Mutating a nanobody against GspB

The target is a type II secretion system protein GspB C-terminal domain-containing protein from Pseudomonadota.

Target sequence: MRFSDLPVEVQVEIPKLQITVHAYSPVPKERLVGINDLLLREGGSVSPDLKLEQITPDGMVMTYKGYRFRRGVR

Starting nanobody, numbered sequentially along the chain: QVQLVETGGGLVQAGGSLRLSCAASGNGNSFDMVGWFRQAPGKQRELVAAITSSGSTIYADSVKGRFTISRDNTKGSVYLQMNSLKPEDTAVYYCAAFIEEGPNRFRIYWGRGTQVTVSS

All structures and effects described here are computed, not measured, and real binding may differ.

1. Pro103Ser/Asn104Ser/Arg105Glu/Arg107Lys alters the binder's CDR3 loop. Pro103 grazes target Gly44, Asn104 hydrogen-bonds to the backbone of target Arg41 and Glu42, Arg105 rests on target Leu38 and Leu40, and Arg107 meets target Asp37. Is this mutant predicted to bind more tightly or more loosely than the parent sequence, here the starting design? Result: Far more loosely. It cannot be placed reliably on the target. Losing Asn104 may unsettle the loop, but any of the four mutations could contribute.

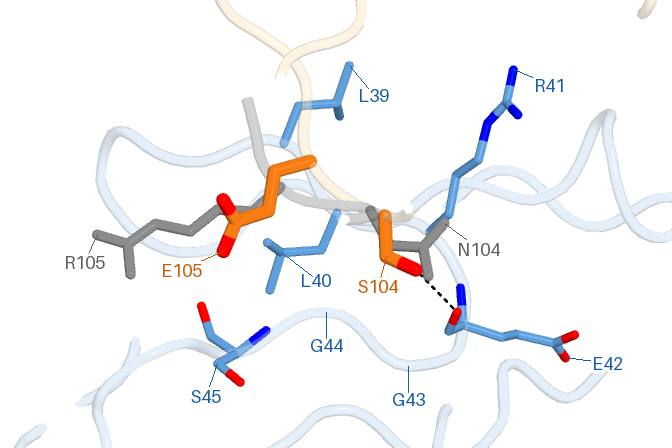
Asn104Ser and Arg105Glu beside target Leu39 through Ser45, with old side chains gray, new ones orange and target residues blue. Throughout, dashed lines are the polar contacts of just the one model drawn; the text follows the consensus of the predictions, so the two can differ.

2. Phe98Tyr/Asn104Gln adds a hydroxyl to a CDR3 ring lying against target Leu39 and lengthens the amide beside target Arg41 and Glu42. Would the mutant be expected to bind less well than the parent sequence? Result: Yes, much less well. No dependable complex emerges. The hydroxyl may suit the nonpolar contact poorly, or glutamine may overreach the backbone that asparagine meets.

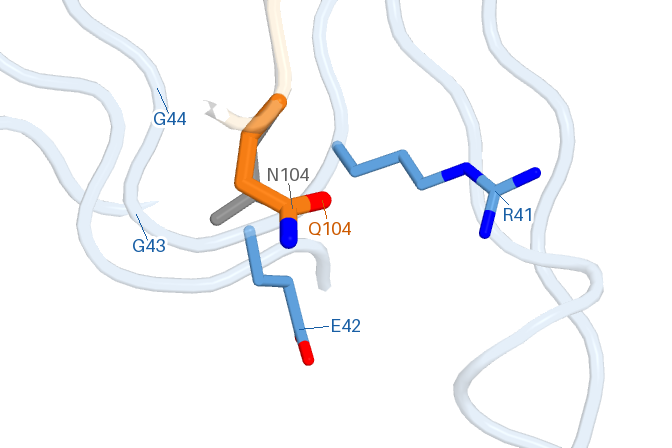
Asn104Gln beside target Arg41, Glu42, Gly43 and Gly44.

3. Glu101Asp/Asn104Arg/Arg105Tyr/Phe106Leu replaces Asn104 and Arg105 along with Glu101, which brushes target Leu38, and Phe106, which lies on target Leu39 and shares a backbone hydrogen bond with it. Do these mutations impair predicted binding? Result: Yes, severely. The binding position becomes uncertain. Arginine at 104 would bring positive charge near target Arg41, one possible cause among several.

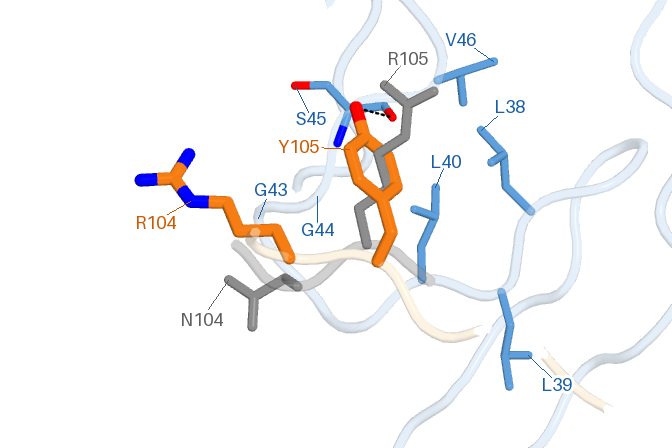
Asn104Arg and Arg105Tyr near target Leu38 to Leu40 and Gly43 to Val46.

4. Pro103Ile/Asn104Ser/Arg105Leu/Phe106Tyr rewrites four consecutive binder residues that run along the target from Leu38 to Gly44. What is the expected affinity change? Result: A large decrease. The model finds no convincing fit. Every mutant so far has lost Asn104, making it a suspect, though it never changes alone.

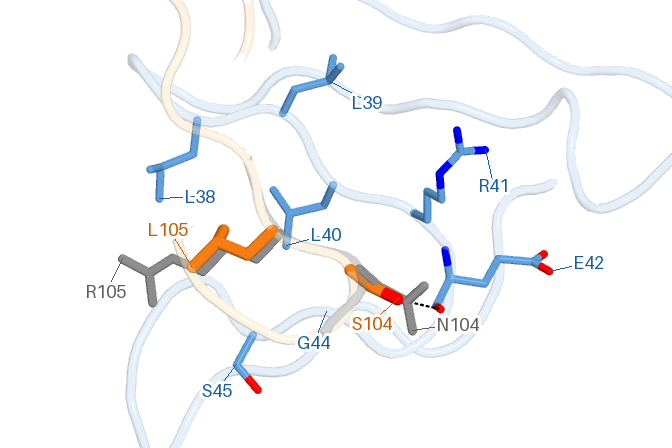
Asn104Ser and Arg105Leu near target Leu38 to Glu42, Gly44 and Ser45.

5. Ser56Asp/Ile58Asp/Phe98Leu/Arg105Ala puts two acids in CDR2, at positions with no lasting target contact, and shrinks Phe98, on target Leu39, and Arg105, on target Leu38 and Leu40. Is the modelled binding tighter or looser? Result: Tighter, and this mutant becomes the parent sequence. Leu98 only skims target Leu39, Ala105 lightly touches target Leu39, Leu40 and Ser45, and the aspartates stay clear of the target. Smaller side chains may let CDR3 settle against the target strand, but no single mutation can take the credit.

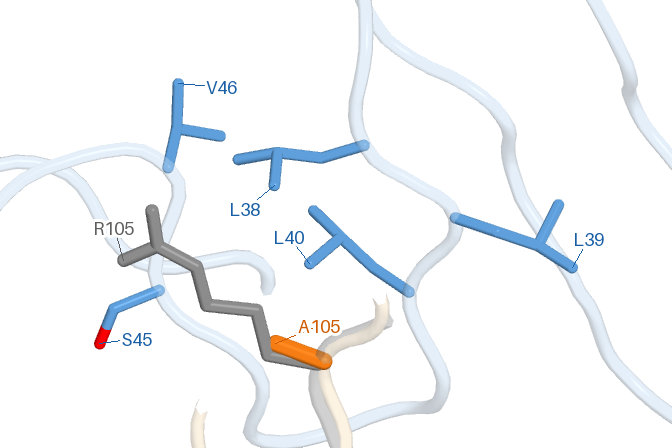
Arg105Ala beside target Leu38, Leu39, Leu40, Ser45 and Val46.

6. Glu101Gln/Ala105Pro/Phe106Lys/Arg107Ile changes the light contacts of Glu101 and Ala105 with the target's leucine strand, the residue bonded to target Leu39, and Arg107, now in a salt bridge with target Asp37. Is weaker binding predicted? Result: Yes, far weaker. The mutant has no trustworthy placement. Isoleucine cannot form the salt bridge, and proline may distort the backbone next to the hydrogen bond at 106.

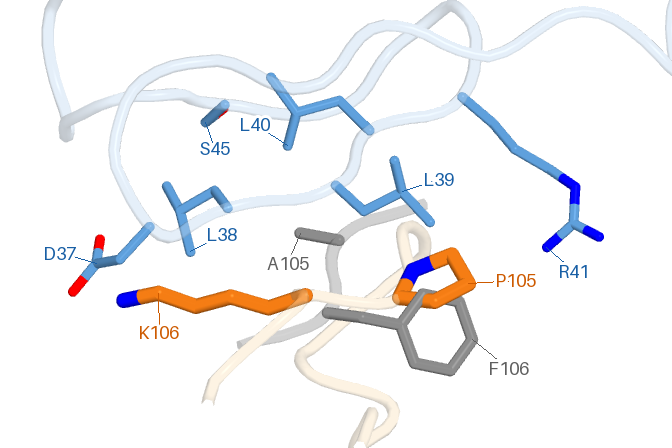
Ala105Pro and Phe106Lys, overlaid on the parent's pose, near target Asp37 to Arg41 and Ser45.

7. Asp56Ser/Phe106Trp restores a CDR2 serine that makes no steady contact and enlarges the ring at 106, whose backbone bonds to target Leu39. Does computed binding suffer? Result: No, it is about the same, and the parent sequence stays. Trp106 keeps the bond and reaches target Arg41. The site seems to have room for the ring, and Asp56 appears dispensable.

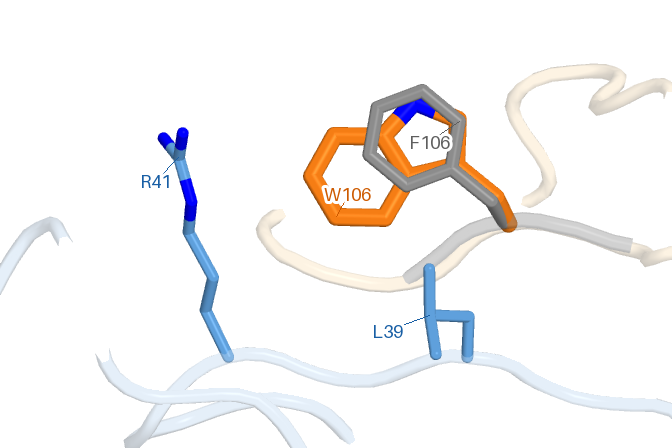
Phe106Trp with target Leu39 and Arg41.

8. Glu101Leu swaps an acid for a nonpolar side chain where CDR3 brushes target Leu38. How is affinity expected to change? Result: It increases, and Leu101 is carried forward. The contact with target Leu38 remains light, while binder Asn104 gains one with target Gly43. Leucine plausibly suits a leucine neighbor better than a charged group does, though the contacts offer only a partial explanation.

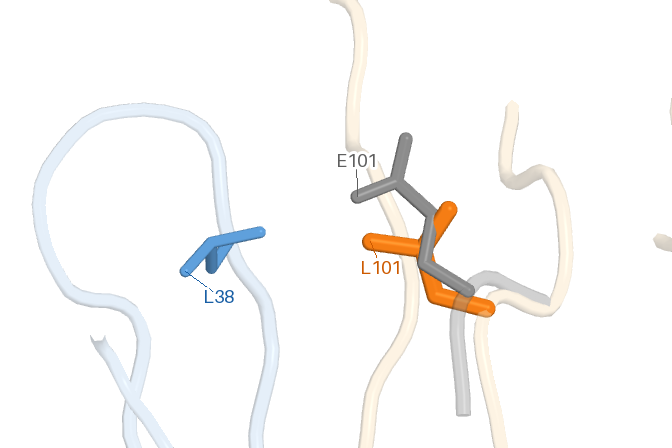
Glu101Leu next to target Leu38.

9. Asn104Tyr/Ala105Leu/Arg107Asn/Ile108Leu replaces Asn104, against target Arg41 to Gly43, the small Ala105, and the salt-bridging Arg107. It also changes Ile108, which bonds to the backbone of target Asp37 and leans on target Leu38. Is this a tighter or a looser binder in the prediction? Result: A much looser one. Its position on the target is unresolved. Added bulk at 104 and 105 and the lost charge at 107 are all plausible causes.

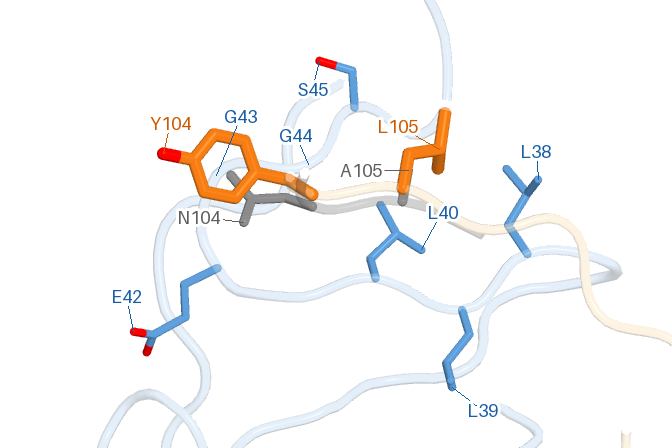
Asn104Tyr and Ala105Leu near target Leu38 to Leu40 and Glu42 to Ser45.

10. Ser30Gln/Phe106Trp changes a CDR1 residue with no consistent target contact, together with the residue bonded to target Leu39. Would the mutant be expected to bind less well than the parent sequence? Result: No, about as well, and neither mutation is kept. Gln30 stays off the target. Trp106 retains the bond and lies against target Leu39 and Arg41, with no evident net benefit.

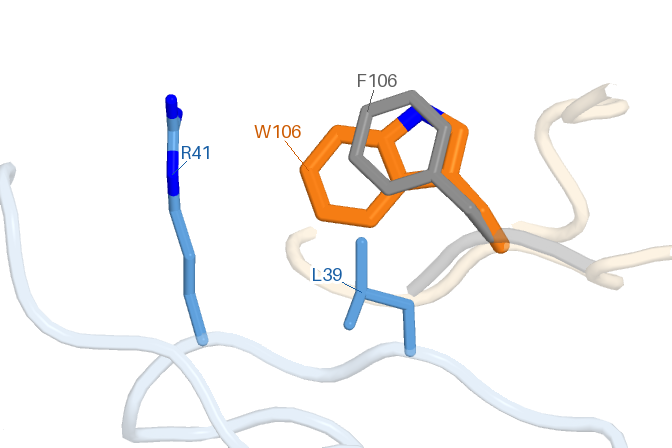
Phe106Trp against target Leu39 and Arg41.

11. Phe106Leu trades the aromatic ring for a smaller, branched side chain at the backbone link to target Leu39. Does it impair modelled binding? Result: Yes, and Phe106 stays. Leu106 holds the hydrogen bond and touches target Leu39, so lost contacts do not explain the drop. A broad, flat ring may cover this surface or support the loop better.

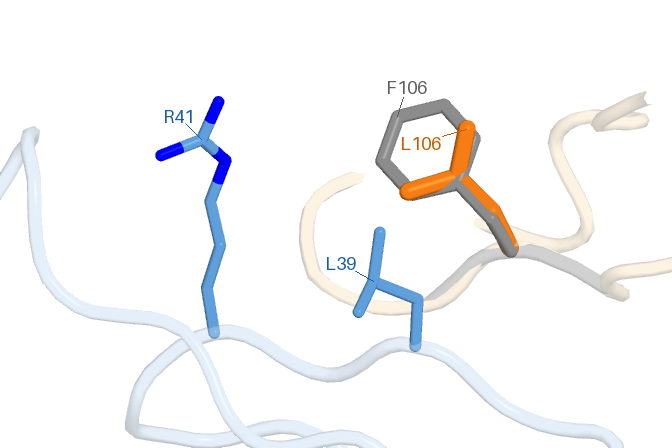
Phe106Leu with target Leu39 and Arg41.

12. Leu101Pro/Ala105Asn/Arg107Ser/Ile108Leu alters two residues that skim the target's leucine strand and the pair that holds target Asp37 through a salt bridge and a backbone bond. What is the expected affinity change? Result: A steep decrease. No credible docked arrangement is found. Serine gives up the charge pairing and proline may constrain CDR3, but their effects cannot be separated from the others.

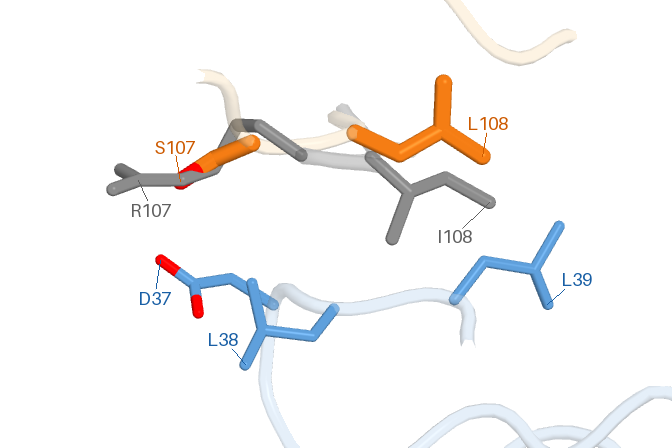
Ile108Leu and Arg107Ser, overlaid on the parent's pose, beside target Asp37, Leu38 and Leu39.

13. Phe106Trp alone enlarges the side chain of the residue bonded to target Leu39. Is predicted binding tighter or looser? Result: Neither; it roughly matches the parent sequence, which is retained. Trp106 preserves the bond and covers target Leu39 and Arg41. An indole can lie favorably along an arginine, but here either aromatic seems sufficient.

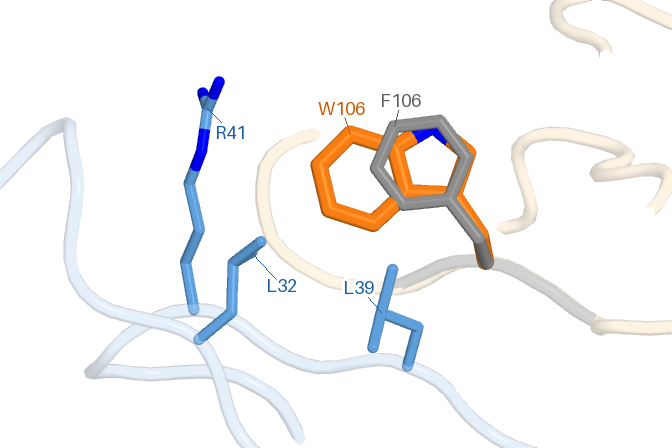
Phe106Trp near target Leu32, Leu39 and Arg41.

14. Val34Leu/Phe106Trp lengthens a CDR1 side chain that makes no regular target contact and again enlarges the ring beside target Leu39. Would computed binding be weaker? Result: No, stronger, and both mutations enter the parent sequence. Trp106 makes the same contacts as in the previous mutant, and Leu34 makes no steady ones. Since tryptophan alone changes little, the gain points to Val34Leu, by itself or with Trp106, perhaps through better packing within the nanobody.

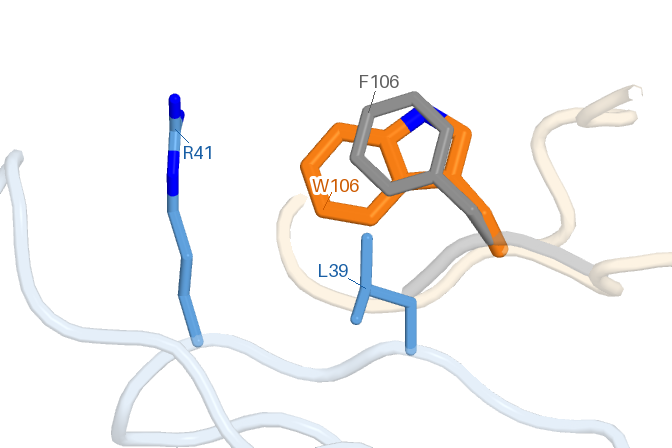
Phe106Trp beside target Leu39 and Arg41.

15. Gly28Ile/Ile99Thr/Gly102Ser/Ala105Ile changes one CDR1 and two CDR3 residues that lack persistent target contacts, plus Ala105, which grazes target Leu39, Leu40 and Ser45. Is predicted binding impaired? Result: Yes, greatly, despite new contacts. Ile105 presses against target Leu40, Gly44 and Ser45, while binder Gln44 and Arg45 hydrogen-bond to the backbone of target Val73 and Thr20, respectively. These contacts do not account for the loss. Bulk at 105 may shift the binder, or the loops may need their glycines.

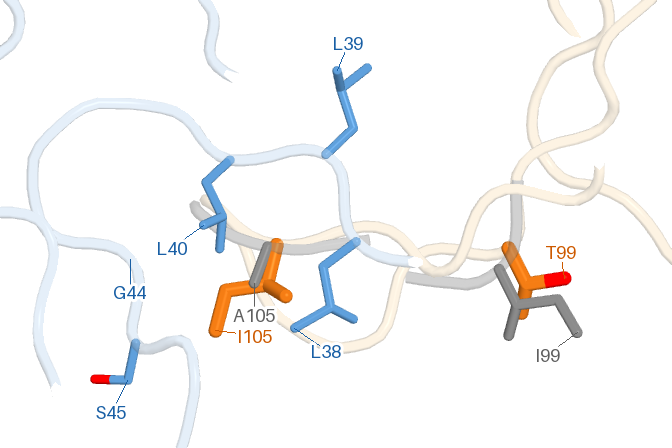
Ala105Ile and Ile99Thr, with target Leu38 to Leu40, Gly44 and Ser45.

16. Asn104Gln/Ile108Phe enlarges the residues at both ends of the CDR3 contact stretch, one bonded to target Arg41 and Glu42, the other bonded to target Asp37 and resting on target Leu38 and Leu39. What change in affinity is expected? Result: A large decrease. The complex is no longer modelled with confidence. Both mutants carrying Gln104 fare badly, suggesting that side-chain length matters there, although Phe108 could also crowd the strand.

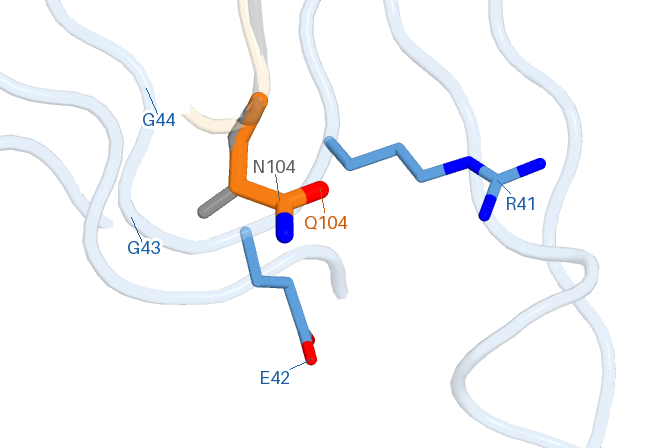
Asn104Gln near target Arg41 to Gly44.

17. Ile108Val trims one carbon from the side chain lying over target Asp37, Leu38 and Leu39. Is the mutant predicted to bind more tightly or more loosely than the parent sequence? Result: Neither, and Ile108 stays. Val108 keeps those contacts and the backbone bond, while binder Phe37 gains contact with target Leu32 and Leu39, and binder Leu98 with target Leu39. Valine shares isoleucine's strand-favoring beta branch, which may explain the tolerance.

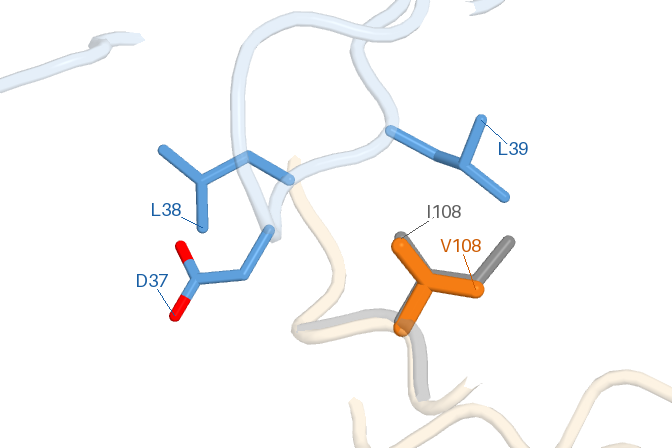
Ile108Val beside target Asp37, Leu38 and Leu39.

The best design is mutant 14, which carries Val34Leu/Ser56Asp/Ile58Asp/Phe98Leu/Glu101Leu/Arg105Ala/Phe106Trp. It is predicted to bind far better than the start, with a confidently modelled interface.

Final sequence: QVQLVETGGGLVQAGGSLRLSCAASGNGNSFDMLGWFRQAPGKQRELVAAITSSGDTDYADSVKGRFTISRDNTKGSVYLQMNSLKPEDTAVYYCAALIELGPNAWRIYWGRGTQVTVSS

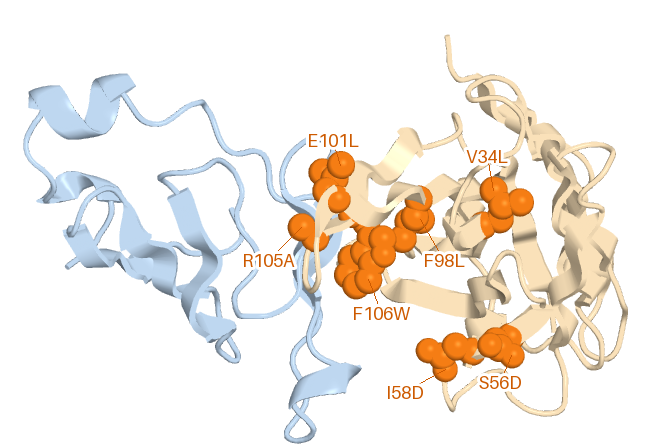
The whole final complex, with the target pale blue, the binder pale orange and side chains that differ from the start as orange spheres.

What does this target want from a binder? The predictions favor a CDR3 that runs along target Asp37 to Glu42, with binder residues 104, 106 and 108 making backbone hydrogen bonds to target Arg41, Leu39 and Asp37, respectively. They favor asparagine at 104, an aromatic at 106 (phenylalanine or tryptophan), arginine at 107 beside the acidic target Asp37, and isoleucine or valine at 108. Binder framework residues Phe37, Arg45 and Trp110 complete the interface around target Val21. Leucine is preferred to glutamate at 101, and leucine at 34 appears to help indirectly, at least alongside Trp106. Leu98 and the small Ala105 belong to the favored design, though neither is tested alone.

The predictions disfavor leucine at 106 and broad rewrites of the CDR3 contact stretch. Every mutant that replaces Asn104 or Arg107, or puts a new residue larger than alanine at 105, is expected to bind far worse, although each carries other mutations too. Extra contacts alone are no sign of better predicted binding.